The target was a DUF2635 domain-containing protein from Oxalobacteraceae, and the sequence used may represent only one domain of it.

Target sequence: MTEQKQITPRAGIIVPLPDGNGNLPPEGKALALTSYWYQRQRDGDVTIADLPVPATAPAEILPETPKTKSK

Starting design, a 93-residue minibinder: SNSERRSVRIIIDKILNIAEKAFKKGIISKKDKKEIRRLIKELGRLLKEKGEDPREAEPLGYYMGHLFKRPDLSPEEKLRRVRNDLEELIELV

Predicted structure:
Amino acid sequence: MTEQKQITPRAGIIVPLPDGNGNLPPEGKALALTSYWYQRQRDGDVTIADLPVPATAPAEILPETPKTKSK
Amino acid sequence: SNSERRSVRIIIDKILNIAEKAFKKGIISKKDKKEIRRLIKELGRLLKEKGEDPREAEPLGYYMGHLFKRPDLSPEEKLRRVRNDLEELIELV
């Protein structure tokens, strides 16, 4: 029904919501695109991306390091 | 129409004049806030006469207030952002 995007503020930047009801949360929010958000993206204050996909990276990704000796 | 576009241009120039002085000072008076709010409401009225959503102008007031809390931005950059937002409203009229 409503096309939404993930709109995320640049780190450390407080970006007001266009309706005056608070600020964009630092982790971002799924919101409908408007000219306001394009303007904020042009300014470099937010990023606009497709909605996040589930975190599907294997939880078992473990670094394998060669054995080292401390002698 | 040319008459409506001229009216919008006059309002935008007034907002920009107030904003430029305020950004250079780093503060905006209560009187100037009230005048900018009045001018933004007038922009909303003109948008409504063209069949547009009058709330297209509302975000500018909130965003201008935010810009005073951006010490990382120069006054010139703050003014450029406000000018660009306002000029996009002209395209709706």

The site comprised a helical face of the target (Ser35, Tyr36, Gln39, Arg40, Arg42 and Asp43) and nearby loop residues (Ile13, Ile14, Pro16, Pro18, Asp19, Gly20 and Asp45). The binder met it mainly through helices 3 and 4, and all mutations were made in the binder. Every structure and binding outcome described here was computed, and none was measured.

The first design carried D85Y in helix 4, where Asp85 had packed against the target's Gln39 and formed a salt bridge with Arg40, while lying near the like-charged Asp43. Predicted binding was reduced relative to the starting design. No reliable bound arrangement emerged, possibly because a bulky ring fitted poorly among these polar side chains.

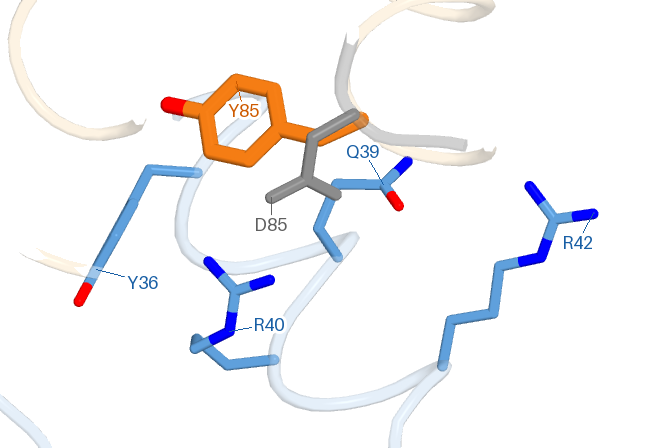
D85Y near the target's Tyr36, Gln39, Arg40 and Arg42, with the old side chain in gray, the new one in orange and target residues in blue. Throughout, dashed lines are the polar contacts of just the one model drawn; some don't hold up in repeat predictions, and the text doesn't count them.

P59A and R81S were tried together. Pro59, in helix 3, had rested on the target's Pro18 and Tyr36. Arg81, in helix 4, had packed on the target's Asp43, hydrogen-bonded to its backbone and formed a salt bridge with Asp45. The result was a large predicted loss. The complex could not be modelled with confidence, and the effects of the two mutations could not be separated.

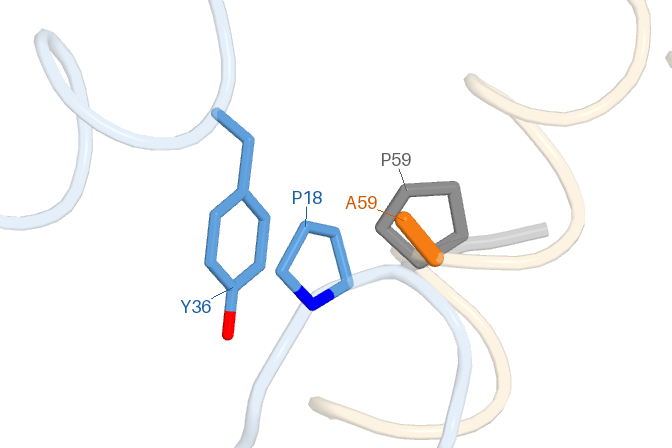
P59A beside the target's Pro18 and Tyr36.

R81N changed only the arginine that engaged the target's Asp43 and Asp45. This design was a much poorer predicted binder. Its placement on the target was uncertain, probably because asparagine, although able to hydrogen-bond, lacks the reach and charge of arginine.

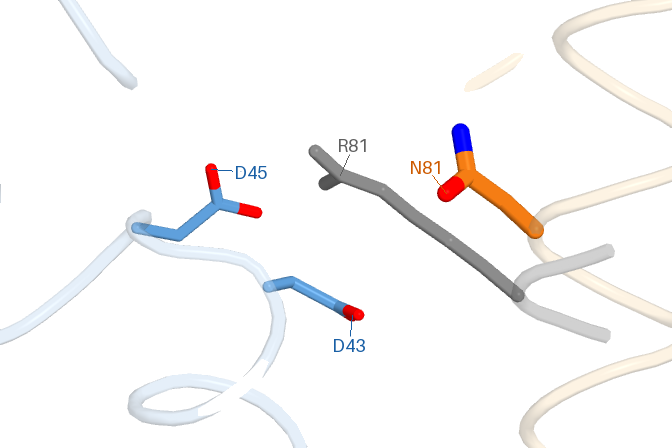
R81N with the target's Asp43 and Asp45.

R81L put a hydrophobic side chain in place of the same aspartate-binding arginine. Predicted binding was sharply reduced, and no dependable complex was obtained. Leucine could in principle supply packing, but it offers no polar partner to a carboxylate or a backbone oxygen.

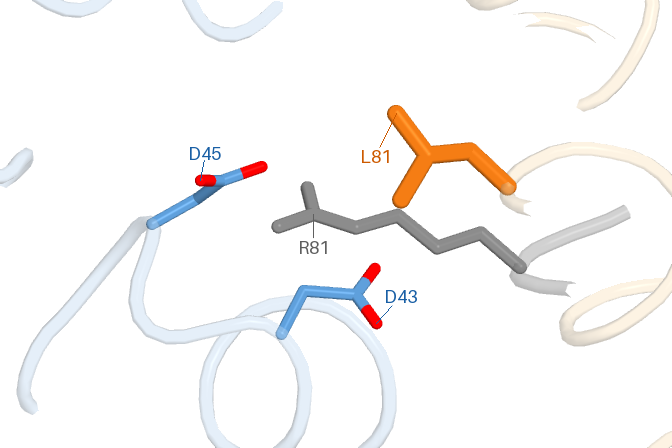
R81L with the target's Asp43 and Asp45.

D85S replaced the aspartate that had paired with the target's Arg40 and packed on Gln39. The mutation was predicted to be harmless, and the starting design was retained. Ser85 hydrogen-bonded to Gln39, and the binder's Arg81 gained a salt bridge with the target's Asp43. These contacts, with the removal of a negative charge near Asp43, may have offset the lost ion pair.

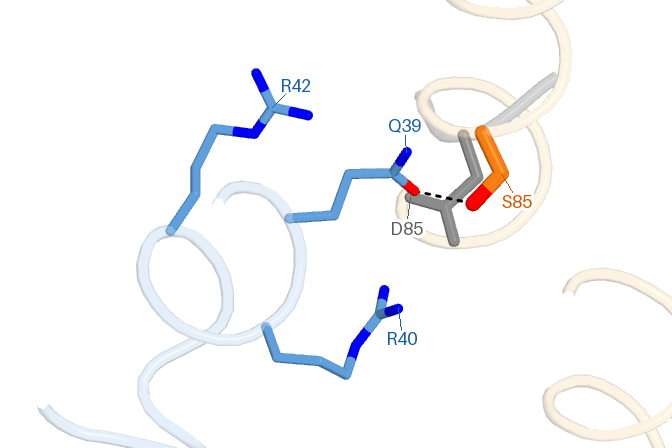
D85S near the target's Gln39, Arg40 and Arg42.

R81E reversed the charge of the residue that contacted the target's Asp43 and Asp45. A large predicted loss followed, with no credible bound structure. Glutamate would be expected to repel the aspartates that arginine had attracted.

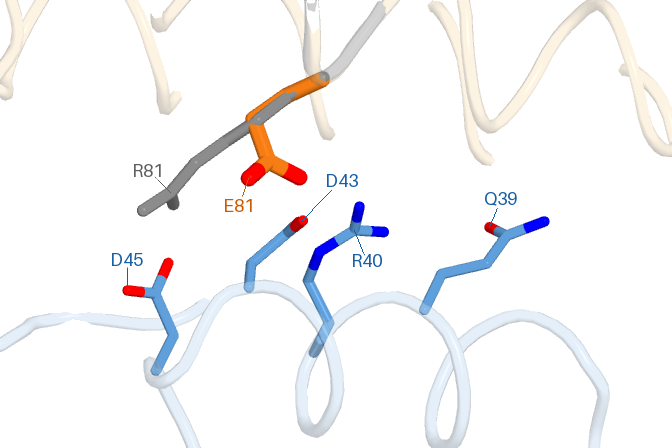
R81E, overlaid on the earlier design's pose, with the target's Gln39, Arg40, Asp43 and Asp45.

E88D shortened a helix 4 side chain that had packed on and hydrogen-bonded to the target's Gln39 and formed a salt bridge with Arg42. Predicted binding was greatly improved, and this became the best design so far. Asp88 kept the hydrogen bond and the salt bridge but no longer packed on Gln39. Its contacts did not explain so large a gain, although a shorter side chain may hold the carboxylate in place at less cost in flexibility.

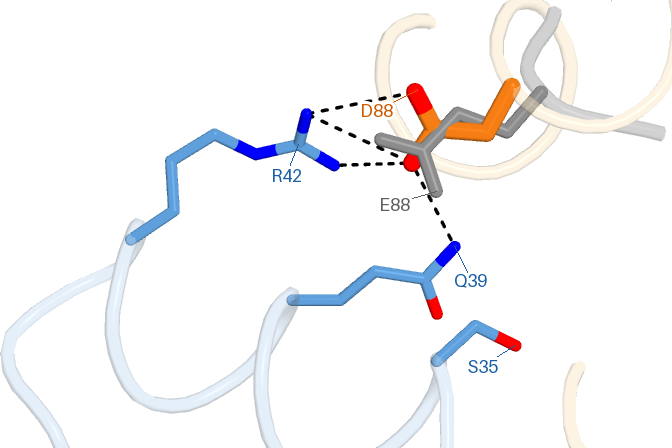
E88D near the target's Ser35, Gln39 and Arg42.

Y62A and R81H were added to the E88D design. Tyr62, in helix 3, had lain against the target's Asp19 and Gly20, and Arg81 now formed salt bridges with both Asp43 and Asp45. The pair was predicted to be very harmful. Ala62 only grazed Gly20, while His81 packed on and hydrogen-bonded to Asp43 without either salt bridge. Losing the charge fitted the earlier results at position 81, but the missing tyrosine may also have mattered.

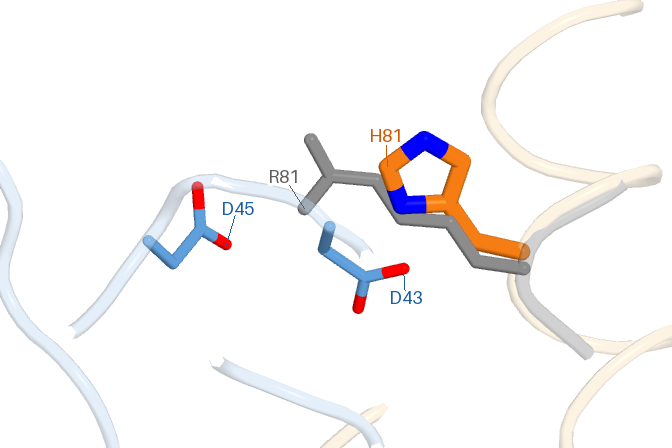
R81H with the target's Asp43 and Asp45.

Another design combined Y63V and D85Q. Tyr63, in helix 3, had packed on the target's Pro16 and Arg40 and hydrogen-bonded to Asp43, while Asp85 had packed on Gln39 and paired with Arg40 and Arg42. Predicted binding was greatly reduced. Val63 made only marginal contacts, Gln85 had just a hydrogen bond to Arg40, and the binder's His66 lost its hydrogen bond to the backbone of the target's Ile14. Since serine had been tolerated at position 85, loss of the central ring was a plausible cause, though it was not tested alone.

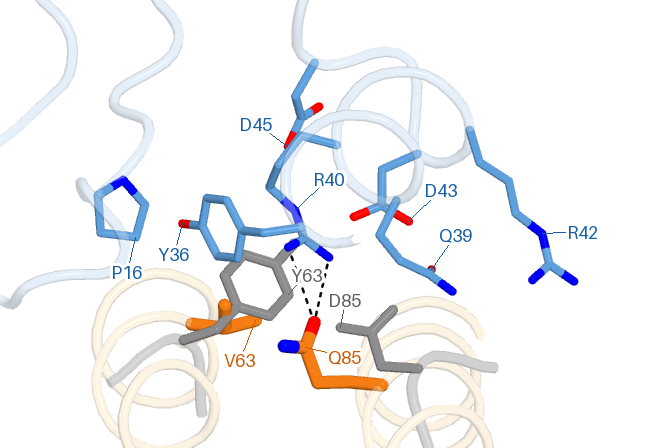
Y63V and D85Q among the target's Pro16, Tyr36, Gln39, Arg40, Arg42 and Asp43.

R81K was paired with D88E, altering the arginine bound to the target's Asp43 and Asp45 and the aspartate bound to Gln39 and Arg42. The design was a far poorer predicted binder and had no well-defined position on the target. D88E undid an earlier gain, but the starting design had formed a modelled complex with Glu88 and differed from this one only at position 81. Positive charge alone therefore seemed insufficient there, perhaps because lysine cannot span several acceptors as a guanidinium group can.

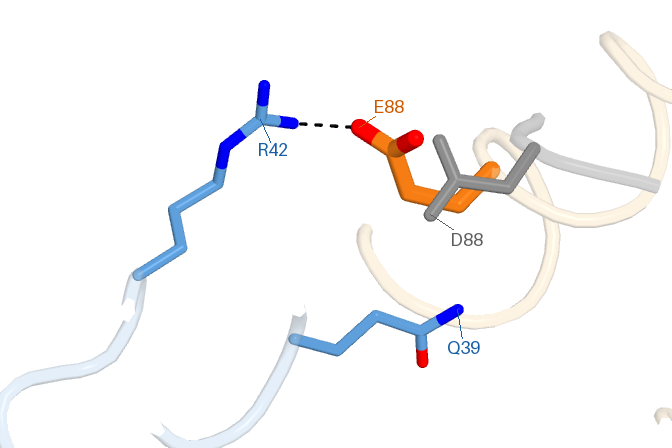
D88E near the target's Gln39 and Arg42.

E56G and D88S removed two acidic side chains. Glu56, in helix 3, had hydrogen-bonded to the target's Ser35, and Asp88 had engaged Gln39 and Arg42. Together they gave a predicted loss. Gly56 made no lasting contact, Ser88 bonded to Ser35 instead, and the binder's Asp85 also lost its salt bridge with Arg42. Leaving Arg42 without these partners may have been costly, as may placing a flexible glycine in a helix.

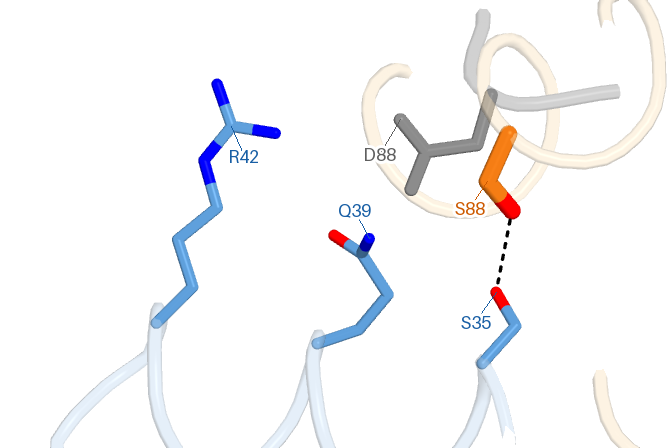
D88S near the target's Ser35, Gln39 and Arg42.

P59T replaced the proline that packed on the target's Pro18 and Tyr36. Predicted binding was improved, and the mutation joined E88D in the best design so far. Thr59 preserved that packing and added a hydrogen bond to the backbone of Pro18, which proline cannot donate and which probably accounted for the gain. The binder's Tyr63 also switched its hydrogen bond from the target's Asp43 to Arg40.

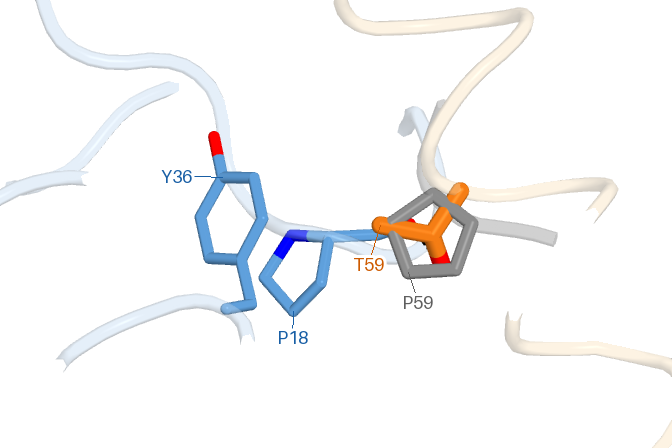
P59T beside the target's Pro18 and Tyr36.

R55Q and E58R altered two helix 3 residues that had no persistent contact with the target. Predicted binding was essentially unchanged, and neither was kept. Gln55 brushed the target's Pro18 and Arg58 stayed out of the interface, which suggested that their charges mattered little.

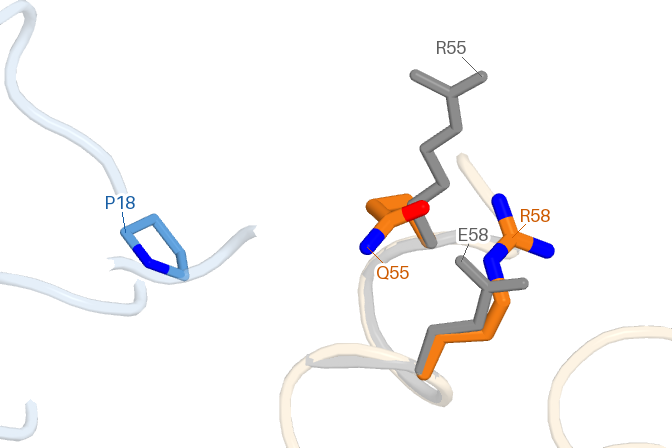
R55Q and E58R with the target's Pro18.

K48A removed a helix 2 lysine that made no regular contact with the target. It was predicted to be harmless but was not carried forward. Ala48 likewise lay away from the site, which probably explained the lack of effect.

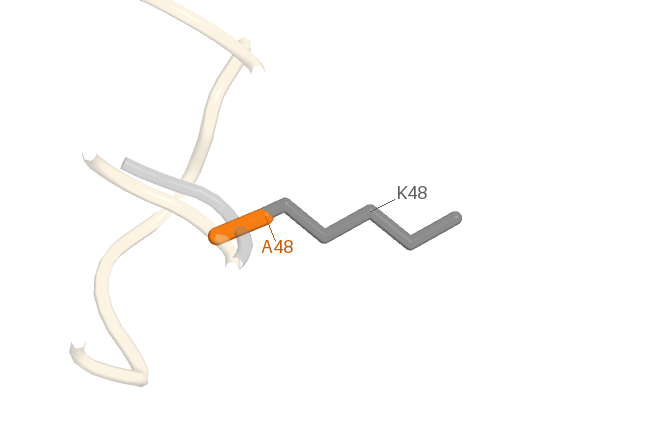
K48A, with no target residue close enough to be drawn.

A19L and E56V were introduced together. The binder's Ala19, in helix 1, was outside the interface, and Glu56 by now only skimmed the target's Ser35. This was a better predicted binder, and both mutations were carried into the best design so far. Leu19 did not engage the target, and Val56 remained marginal. Elsewhere, the binder's His66 gained packing on the target's Ile14, Tyr63 lost its hydrogen bond to Arg40, and Asp85 came near the like-charged Asp43. These mixed changes gave no clear explanation, and neither mutation could be credited alone.

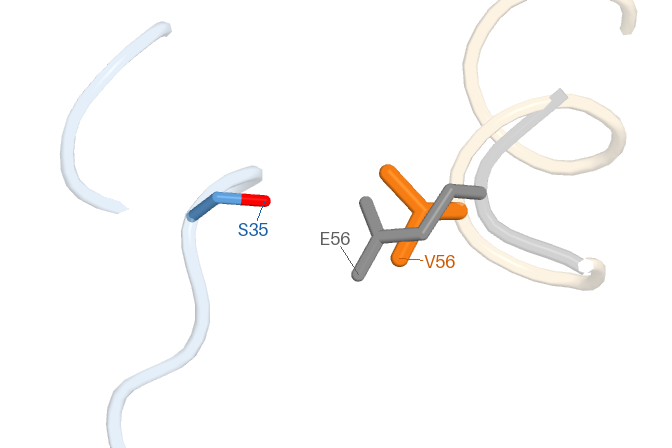
E56V beside the target's Ser35.

Y62K replaced the ring that rested on the target's Asp19 and Gly20. Predicted binding stayed about the same, so Tyr62 was retained. Lys62 hydrogen-bonded to the backbone of Asp19, and the binder's Tyr63 regained its bond to the target's Arg40. A long polar side chain could apparently substitute for aromatic packing on this loop.

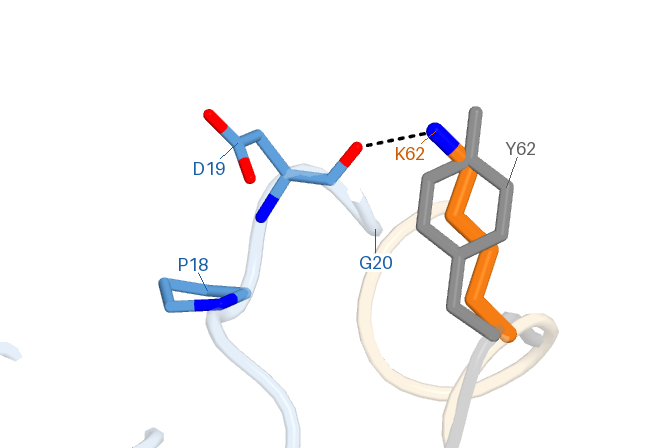
Y62K along the target's Pro18, Asp19 and Gly20.

Y62W and D88Y introduced larger side chains where Tyr62 had packed on the target's Asp19 and Gly20 and Asp88 had bound Gln39 and Arg42. The outcome was a large predicted loss. Trp62 packed on the target's Pro16 and Gly20, while Tyr88 lay against Ser35 and made neither of the aspartate's polar contacts. Their loss was a likely contributor, although an effect of the tryptophan could not be excluded.

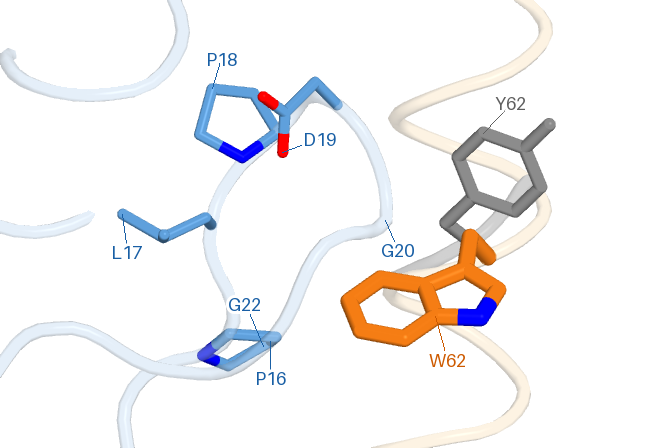
Y62W along the target's loop, including Pro16, Pro18, Asp19 and Gly20.

D72E was combined with D85Y. Asp72, in a binder loop, had lightly touched the target's Ile13, and Asp85 had packed on Gln39 and paired with Arg40 and Arg42. The combination was predicted to be strongly harmful. Glu72 made no stable contact, and Tyr85 only grazed the target's Tyr36 and Gln39. The binder's Tyr63 also lost its packing on Pro16, and Asp88 its salt bridge with Arg42. Given the earlier result for D85Y alone, the ring had probably disturbed the neighboring interface.

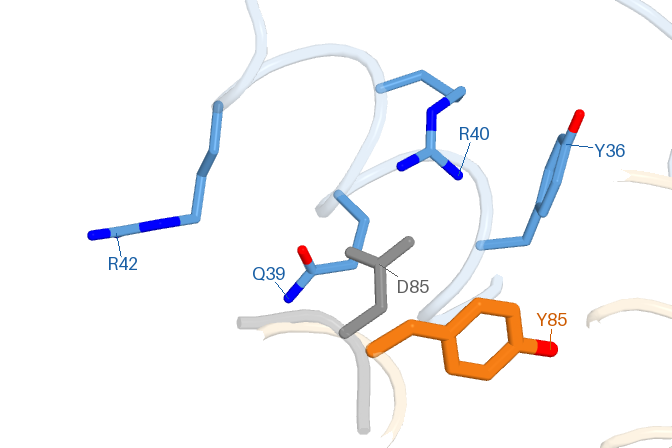
D85Y near the target's Tyr36, Gln39, Arg40 and Arg42.

L60T changed a helix 3 leucine that made slight contact with the target's Gln39. Predicted binding was unchanged, and the mutation was not adopted. Thr60 had no consistent contact, while the binder's Tyr63 gained a hydrogen bond to the target's Arg40 and His66 lost its packing on Ile14. Position 60 appeared to be peripheral.

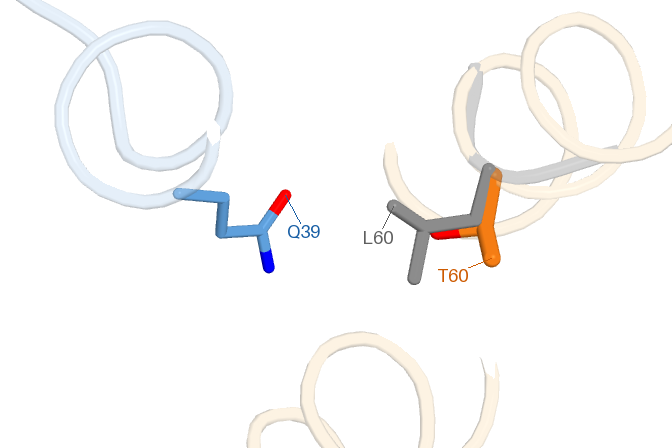
L60T near the target's Gln39.

The best design overall carried A19L, E56V, P59T and E88D. It was a far better predicted binder than the starting design, and its interface was modelled with confidence.

Final design: SNSERRSVRIIIDKILNILEKAFKKGIISKKDKKEIRRLIKELGRLLKEKGEDPRVAETLGYYMGHLFKRPDLSPEEKLRRVRNDLEDLIELV

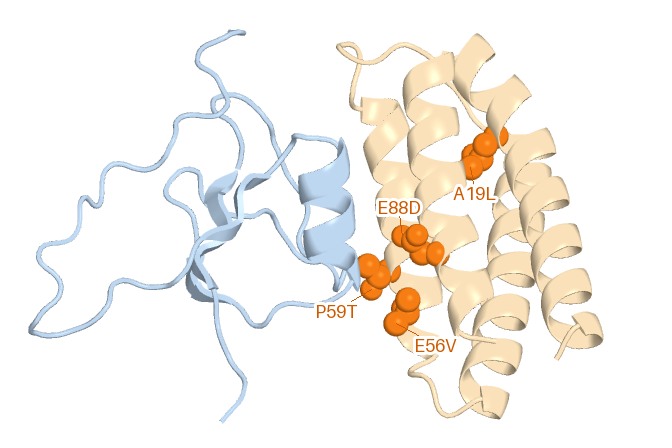
The final complex, with the target in pale blue, the binder in pale orange and side chains that differ from the start as orange spheres.

Overall, the predictions favored complementary charges on helix 4. Arginine at binder position 81 served the target's Asp43 and Asp45, and every design that replaced it suffered a large predicted loss. Aspartate was preferred over glutamate at position 88, facing Gln39 and Arg42. Position 85, near Gln39 and Arg40, suited a small polar side chain, either aspartate or serine.

On helix 3, the predictions favored packing combined with hydrogen bonds to the target's loop backbone. Threonine at position 59 did both at Pro18, and position 62 accepted tyrosine or lysine beside Asp19. The binder's Tyr63 lay across the target's Pro16, Tyr36 and Arg40, while His66 bonded to the backbone of Ile14 and the loop residue Arg70 paired with Asp45, although none of these three was varied alone. Leu19 and Val56 were predicted to be helpful as a pair, for unclear reasons. The changes to avoid were replacing Arg81, even with lysine, and placing a bulky ring at position 85; on the weaker evidence of paired mutations, the predictions also disfavored shrinking Tyr63 or removing the carboxylate at position 88.